The surface this nanobody covers is mostly helical, with a few loop residues alongside, and mixes nonpolar side chains with charged and polar ones. It belongs to ribosomal protein L7Ae from Shuttleworthia, possibly a single domain of it.

Target: MNRVLQFLGLCARGRHVQSGAFSVEKNVKRHRAALVVVAEDASENTKKDFRDMCSYYHTDLRIYGSKISIGHAIGQKMRAVVCVTDRKMAEALCQKIDAESTTE

Starting nanobody: QVQLVESGGGLVQPGGSLRLSCVDSRSISNVILANWYRQAPGKERELVAALILDTNPEYADSVKGRFTISRDNAKNTVYLQMRDLKPEDTAVYYCNLLDIETFEFTPWGQGTQVTVSS

The two are predicted to dock like this:
């Protein structure tokens, strides 16, 4: 499991992750989500819905990983959408995702 | 050069208490995960307690309810408060810390010996 997914798993162990489209939507709309992560293999409708929602609510969003890899990282089978609710952890996760993109 | 020092161990009778300390010469304000491990003679090192940020401690079943992990950023110290100690808690105790920026654990220190015997 790579460093991004290991860090996401740590966030989940700290109870700073919510998962599933319904729960993440609720947290975004209540300004409790500091970062939304959508799996790369999520449906195009899901990606569009959360991209639009996060833009409206001014919430950071990243497209990263797969439903299986995200699910596994947080102790679940599959998850298309998760959010990180702690601001410090969310910022660090963004930086790790962005650093991975520049080293590809 | 030693960056992390465990202390607070000693000889104690069953039912006794000890508080272990893990001190880093560097600031621990960037530490997101603190772990305490122990290793009894002839056994593998096992995780005893973990603290994620400063809010969600996790414990091995064998110590749950008896041990408490905490941290004091001002003193650059992570603690393991042990109560109701039992002979099976006898081990060398180690800590390691995970930094949020580097995402690397500290090297193992020398550990601190805890001996529980009558």
């Amino acid at each position: 499991m790579n460093r991004v997914l290991q860090f996401l798993g740590l966030c989940a162990r700290g109870r700073h992750v919510q998962s599933g489209a319904f729960s993440v939507e609720k947290n975004v709309k209540r300004h409790r989500a500091a970062l939304v992560v959508v799996a790369e293999d999520a449906s195009e409708n899901t990606k569009k819905d959360f991209r639009d929602m996060c833009s409206y609510y001014h919430t950071d969003l990243r497209i990263y990983g797969s439903k299986i890899s995200i699910g596994h990282a947080i102790g679940q089978k599959m998850r298309a959408v998760v959010c990180v609710t702690d601001r410090k952890m969310a910022e660090a996760l963004c930086q790790k995702i962005d650093a991975e993109s520049t080293t590809e | 050069q030693v960056q992390l020092v465990e202390s607070g161990g000693g000889l104690v009778q069953p039912g006794g208490s000890l508080r272990l300390s893990c001190v880093d010469s560097r600031s621990i304000s960037n530490v997101i995960l603190a772990n305490w491990y122990r290793q009894a003679p002839g056994k593998e090192r096992e995780l005893v307690a973990a603290l994620i940020l400063d809010t969600n401690p996790e414990y091995a079943d064998s110590v749950k309810g008896r041990f408490t992990i905490s941290r004091d950023n001002a003193k650059n110290t992570v603690y393991l408060q042990m109560r109701d100690l039992k002979p099976e808690d006898t081990a060398v105790y180690y800590c390691n810390l995970l930094d949020i920026e580097t995402f690397e654990f500290t090297p193992w220190g020398q550990g601190t010996q805890v001996t529980v015997s009558s």

All structures and outcomes here are computed rather than measured, and the binding changes reflect how a structure prediction model rates each variant's interface. Numbering runs sequentially along each chain rather than by an antibody scheme. Mutations are always in the binder, and each design is compared with the template, the best design so far.

## Design 1

Problem: The model cannot place the starting nanobody reliably, so its contacts are unknown. What follows from A to E at position 50 (CDR2) and E to Y at position 104 (CDR3)?

Solution: The design ranks worse. Its placement remains uncertain, so contacts offer no explanation.

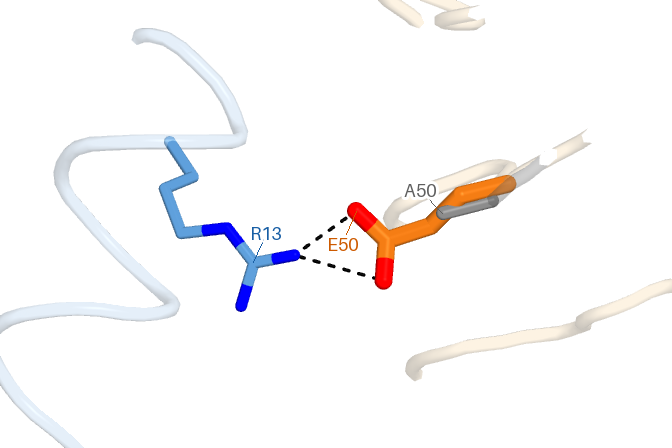
A to E at position 50 near target R13, with the old side chain gray, the new one orange and target residues blue. These views use one predicted model apiece and draw its polar contacts as dashes; the discussion ignores those that don't recur across predictions.

## Design 2

Problem: With contacts still unknown, how does L to I at position 33 (CDR1) fare?

Solution: Predicted binding is reduced. The side chain's branch moves closer to the backbone, but no dependable pose shows why that matters.

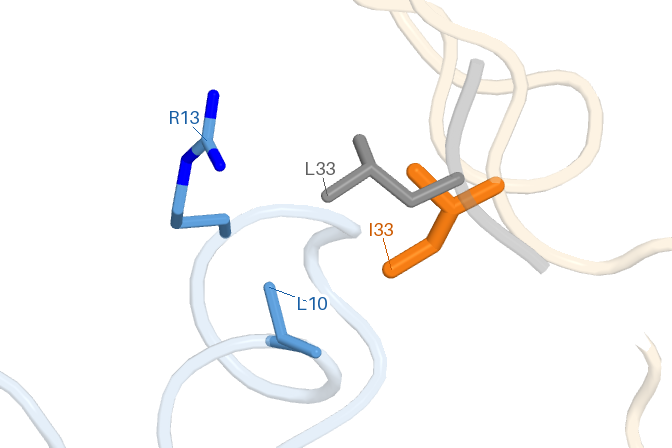
L to I at position 33, with target L10 and R13.

## Design 3

Problem: What about N to V at position 56 (CDR2), trading an amide for a nonpolar group?

Solution: Predicted binding is essentially unchanged, and the pose stays unresolved. The starting sequence remains the template.

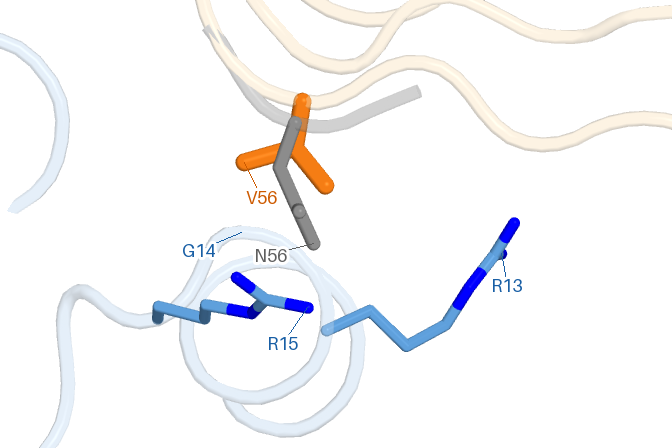
N to V at position 56, with target R13, G14 and R15.

## Design 4

Problem: E to W at position 101 (CDR3) replaces an acid of unknown contacts with a large aromatic. What happens?

Solution: The design ranks far better and becomes the template. A credible pose appears, with W101 lying against target E91, A92 and Q95 and making a backbone hydrogen bond to K96. The broad ring probably covers this helix well, and removing the acid may relieve repulsion from target E91.

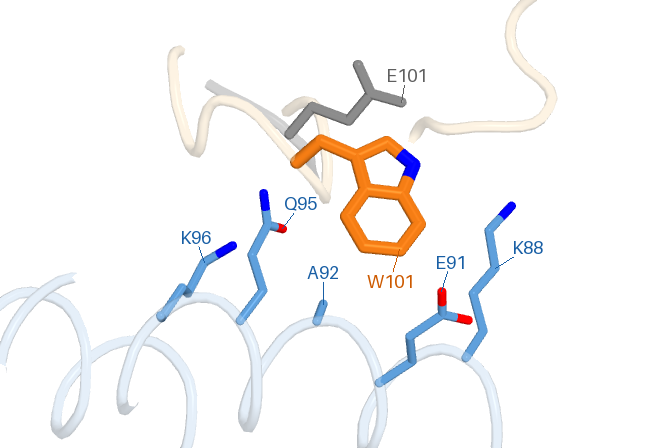
E to W at position 101, with target E91, A92, Q95 and K96.

## Design 5

Problem: In CDR1, S29 makes a backbone hydrogen bond to target K88, while I32 touches target F7, L10 and M89. What do S to N at position 29 and I to V at position 32 do?

Solution: Predicted binding is improved, and both mutations carry forward. N29 keeps the bond, while V32 touches only target L10. The contacts do not explain the gain, and neither mutation can claim it alone.

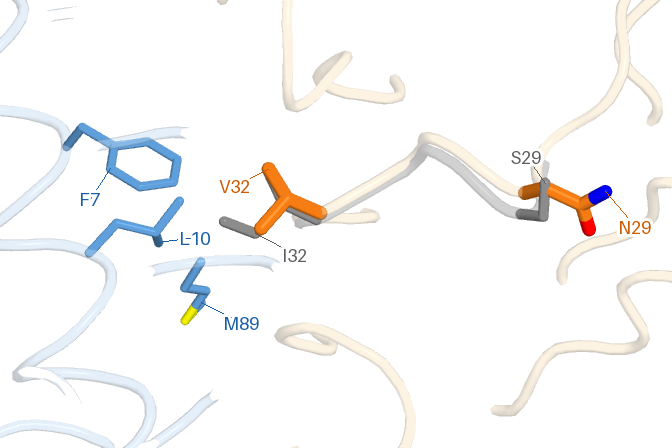
I to V at position 32 and S to N at position 29, with target F7, L10 and M89.

## Design 6

Problem: N56 rests on target G14, and P57 has no lasting contact. How do N to T at position 56 and P to A at position 57 fare?

Solution: The pair is predicted to be advantageous and enters the template. T56 still rests on target G14 and now hydrogen-bonds to its backbone, while binder T55 gains a hydrogen bond to target H16. A57 stays out of steady contact, though losing proline may let the loop adjust.

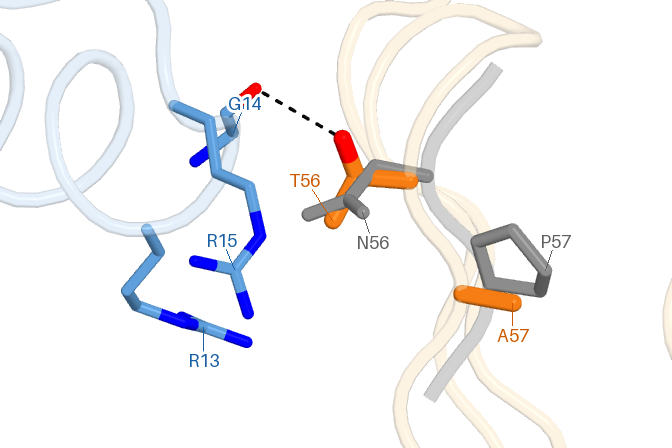
N to T at position 56 and P to A at position 57, with target R13, G14 and R15.

## Design 7

Problem: I100 sits against target F7, K88, M89 and A92; binder positions 100 and 102 make backbone hydrogen bonds to target K96 and R3, respectively. What follows from I to R at position 100 and T to I at position 102?

Solution: This design is expected to be a weaker binder. Both backbone bonds survive, and R100 adds a salt bridge to target E91 and a hydrogen bond to the K88 backbone. However, it leaves target M89, which binder V32 now touches, and binder N30 loses its bond to target K88. The new polar contacts may not repay putting a charge in a largely nonpolar site, though I102 could also contribute.

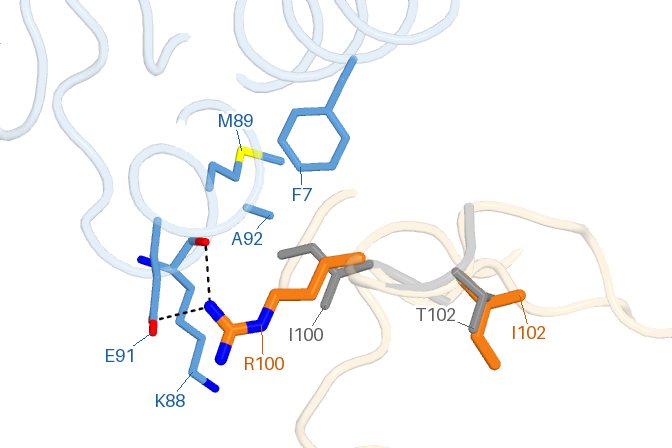
I to R at position 100 and T to I at position 102, with target F7, K88, M89, E91 and A92.

## Design 8

Problem: E104 only grazes target R3. Does E to T at position 104 matter?

Solution: The mutation is predicted to be tolerated, with no clear gain, so the template stands. T104 makes no persistent contact, suggesting a peripheral position.

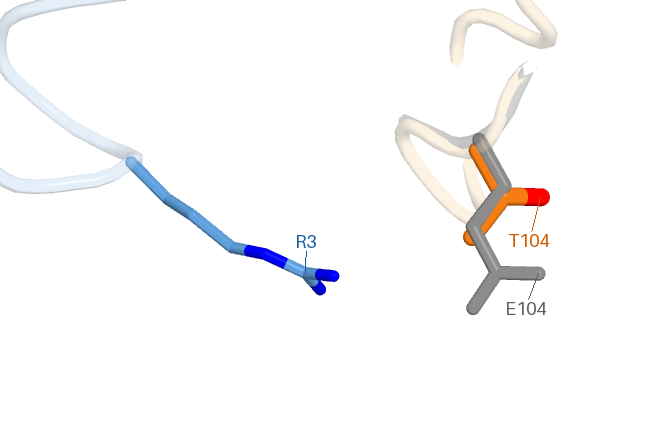
E to T at position 104, with target R3.

## Design 9

Problem: V32 touches target L10, and F103 lies across target R3, Q6, F7 and K96. What about V to R at position 32 and F to R at position 103?

Solution: The design is far less likely to bind, by the model, which can no longer place it reliably. Both arginines replace nonpolar packing groups, and target R3 and K96 may repel the one at 103.

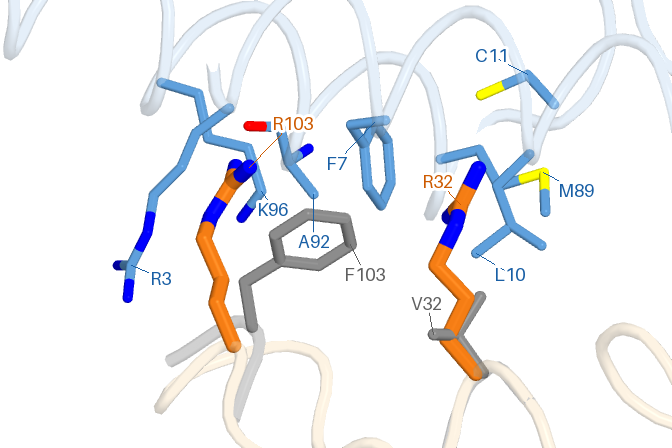
V to R at position 32 and F to R at position 103, overlaid on the template's pose, with target R3, F7, L10 and K96.

## Design 10

Problem: T55 hydrogen-bonds to target H16, and F103 touches target R3, Q6, F7 and K96. How do T to I at position 55 and F to Y at position 103 fare?

Solution: Predicted binding is sharply reduced. I55, lacking a hydroxyl, only brushes target H16. Y103 loses target Q6, and binder W101 loses its bond to target K96. Either mutation could be responsible.

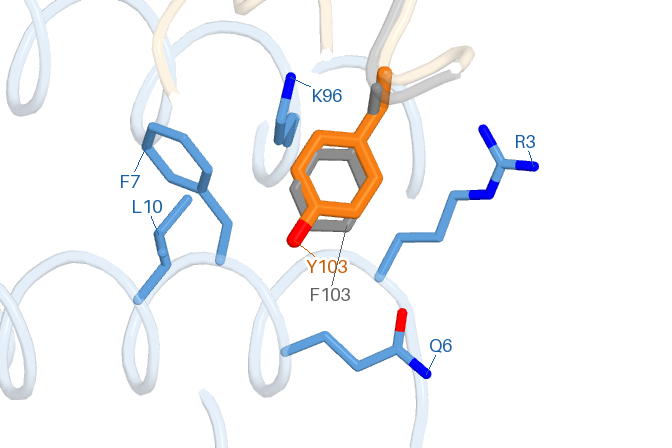
F to Y at position 103, with target R3, Q6, F7 and K96.

## Design 11

Problem: N29 bonds through its backbone to target K88; W101 does so to target K96 and covers E91 and A92. What do N to S at position 29 and W to K at position 101 do?

Solution: The design ranks far worse. Both backbone bonds persist, but K101 loses the ring's packing, and binder N30 loses its bond to target K88. The missing ring is the likelier cause, given design 4, but is not isolated here.

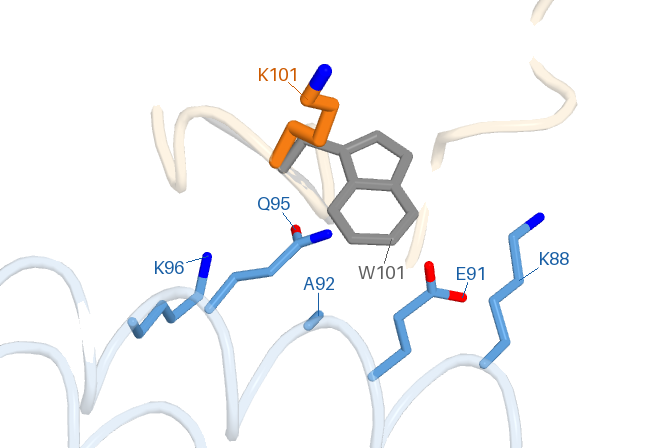
W to K at position 101, with target E91, A92 and K96.

## Design 12

Problem: I100 contacts target F7, K88, M89 and A92. Does I to V at position 100, one carbon fewer, register?

Solution: Predicted binding is reduced. V100 keeps target F7, K88 and the backbone bond to K96, but loses M89 and A92. Valine appears too short to fill the site.

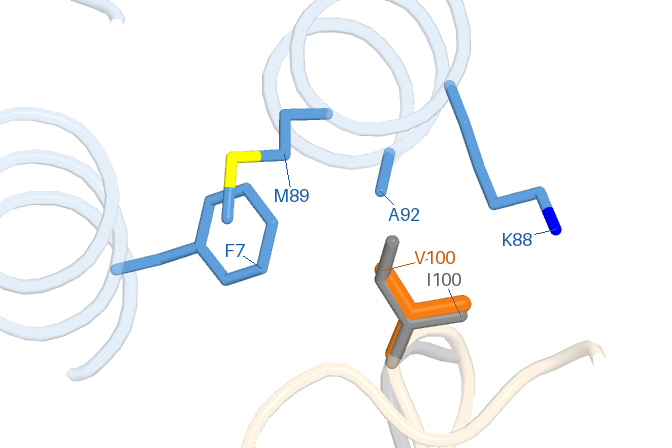
I to V at position 100, with target F7, K88, M89 and A92.

## Design 13

Problem: T56 hydrogen-bonds to target G14, and F103 spans target R3, Q6, F7 and K96. What follows from T to V at position 56 and F to H at position 103?

Solution: The pair is predicted to be damaging. V56 touches target G14 and R15 but loses the hydrogen bond. As in design 10, position 103 loses target Q6 and binder W101 loses its bond to target K96. Either change may contribute.

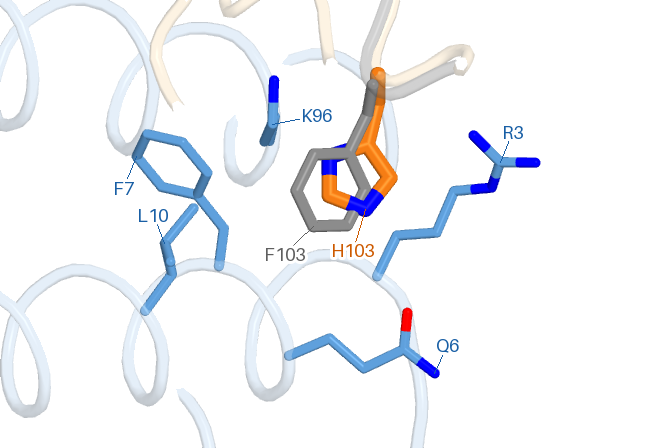
F to H at position 103, with target R3, Q6, F7 and K96.

## Design 14

Problem: L33 leans on target L10. What about L to V at position 33?

Solution: The model expects a weaker binder. V33 still touches target L10, so the contacts leave this unexplained. Together with design 2, it suggests that branching beside the backbone fits poorly here.

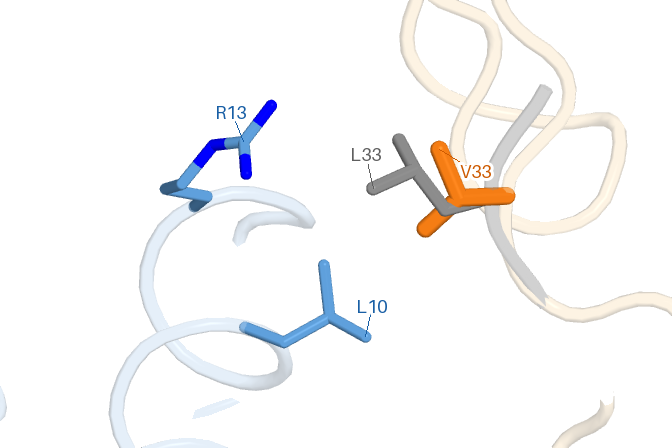
L to V at position 33, with target L10 and R13.

## Design 15

Problem: I52 in CDR2 nestles against target L10, R13 and G14. How does I to L at position 52, an isomer swap, fare?

Solution: It ranks far worse. L52 loses target G14, and binder L33, T55 and T56 lose contacts with target L10, H16 and G14, respectively, although binder E58 gains packing against target R13. Isoleucine's shape probably seats the whole loop.

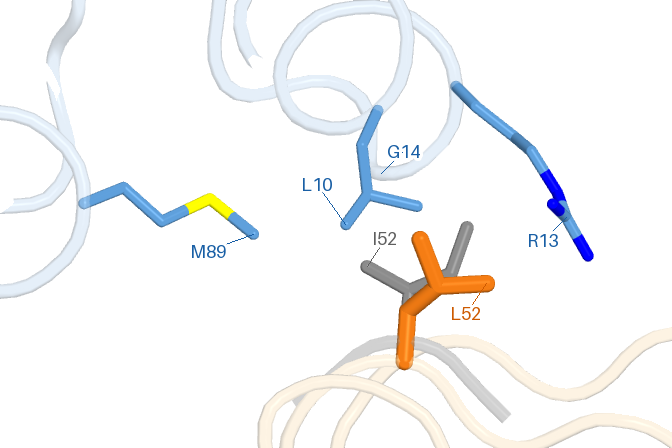
I to L at position 52, with target L10, R13 and G14.

## Design 16

Problem: I52 contacts target L10, R13 and G14, while W101 covers target E91 and A92. What do I to L at position 52 and W to V at position 101 do together?

Solution: Predicted binding is greatly reduced, and no trustworthy pose remains. L52 alone retained a pose, so removing the ring probably adds to the disruption.

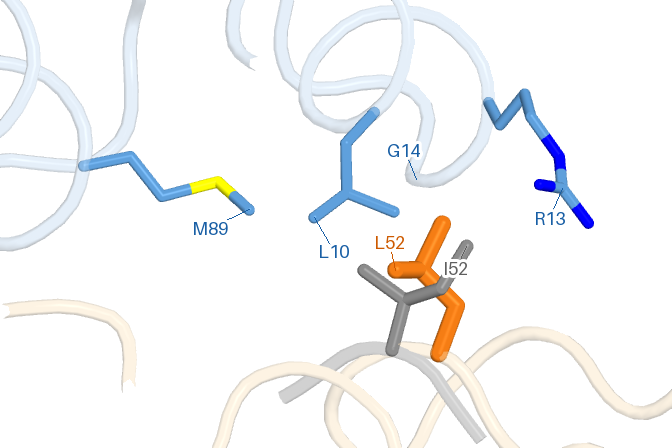
I to L at position 52, with target L10, R13, G14 and M89.

## Design 17

Problem: T56 touches target G14 and hydrogen-bonds to its backbone. What happens with T to I at position 56?

Solution: The design is less likely to bind, by the model. Like valine, I56 touches target G14 and R15 without the hydrogen bond. The hydroxyl seems worth more than extra packing.

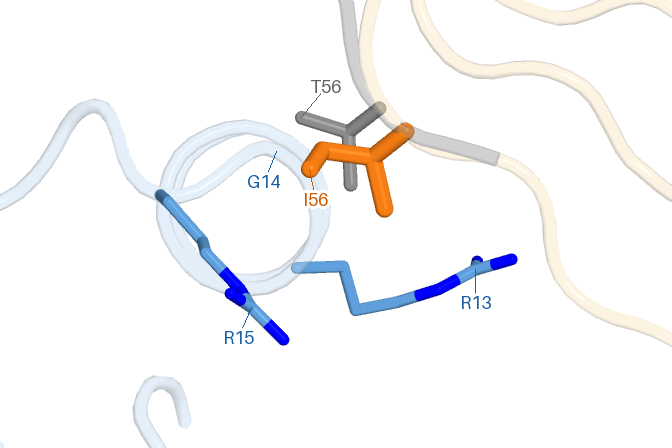
T to I at position 56, with target R13, G14 and R15.

## The resulting nanobody

Design 6 is the best overall and ranks far above the start, with a confidently modelled interface. It carries N29, V32, T56, A57 and W101.

Final nanobody: QVQLVESGGGLVQPGGSLRLSCVDSRSINNVVLANWYRQAPGKERELVAALILDTTAEYADSVKGRFTISRDNAKNTVYLQMRDLKPEDTAVYYCNLLDIWTFEFTPWGQGTQVTVSS

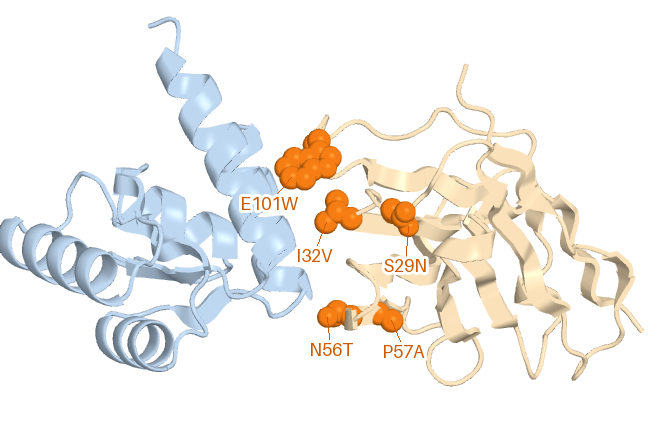
The final complex, with the target pale blue, the binder pale orange and side chains that differ from the start as orange spheres.

## What the target wants

The predictions favor nonpolar CDR3 side chains against the target's helices: tryptophan at 101 over E91 and A92, isoleucine at 100 reaching M89 and A92, and, from paired mutations only, phenylalanine at 103 across R3, Q6, F7 and K96. Around target L10, they favor leucine at 33 and especially isoleucine at 52, with a small nonpolar residue at 32.

At the target's loop, threonines at 55 and 56 supply hydrogen bonds to H16 and G14. Binder L53 against target H16, D86 and M89, E58 paired with target R13, and N29 and N30 bonded to target K88 round out the modelled interface.

The predictions argue against charges at the packing positions, losing the ring at 101 and removing the hydroxyls at 55 and 56. Even swaps among leucine, isoleucine and valine at 33, 52 and 100 are predicted to cost binding, so shape appears to matter as well as hydrophobicity.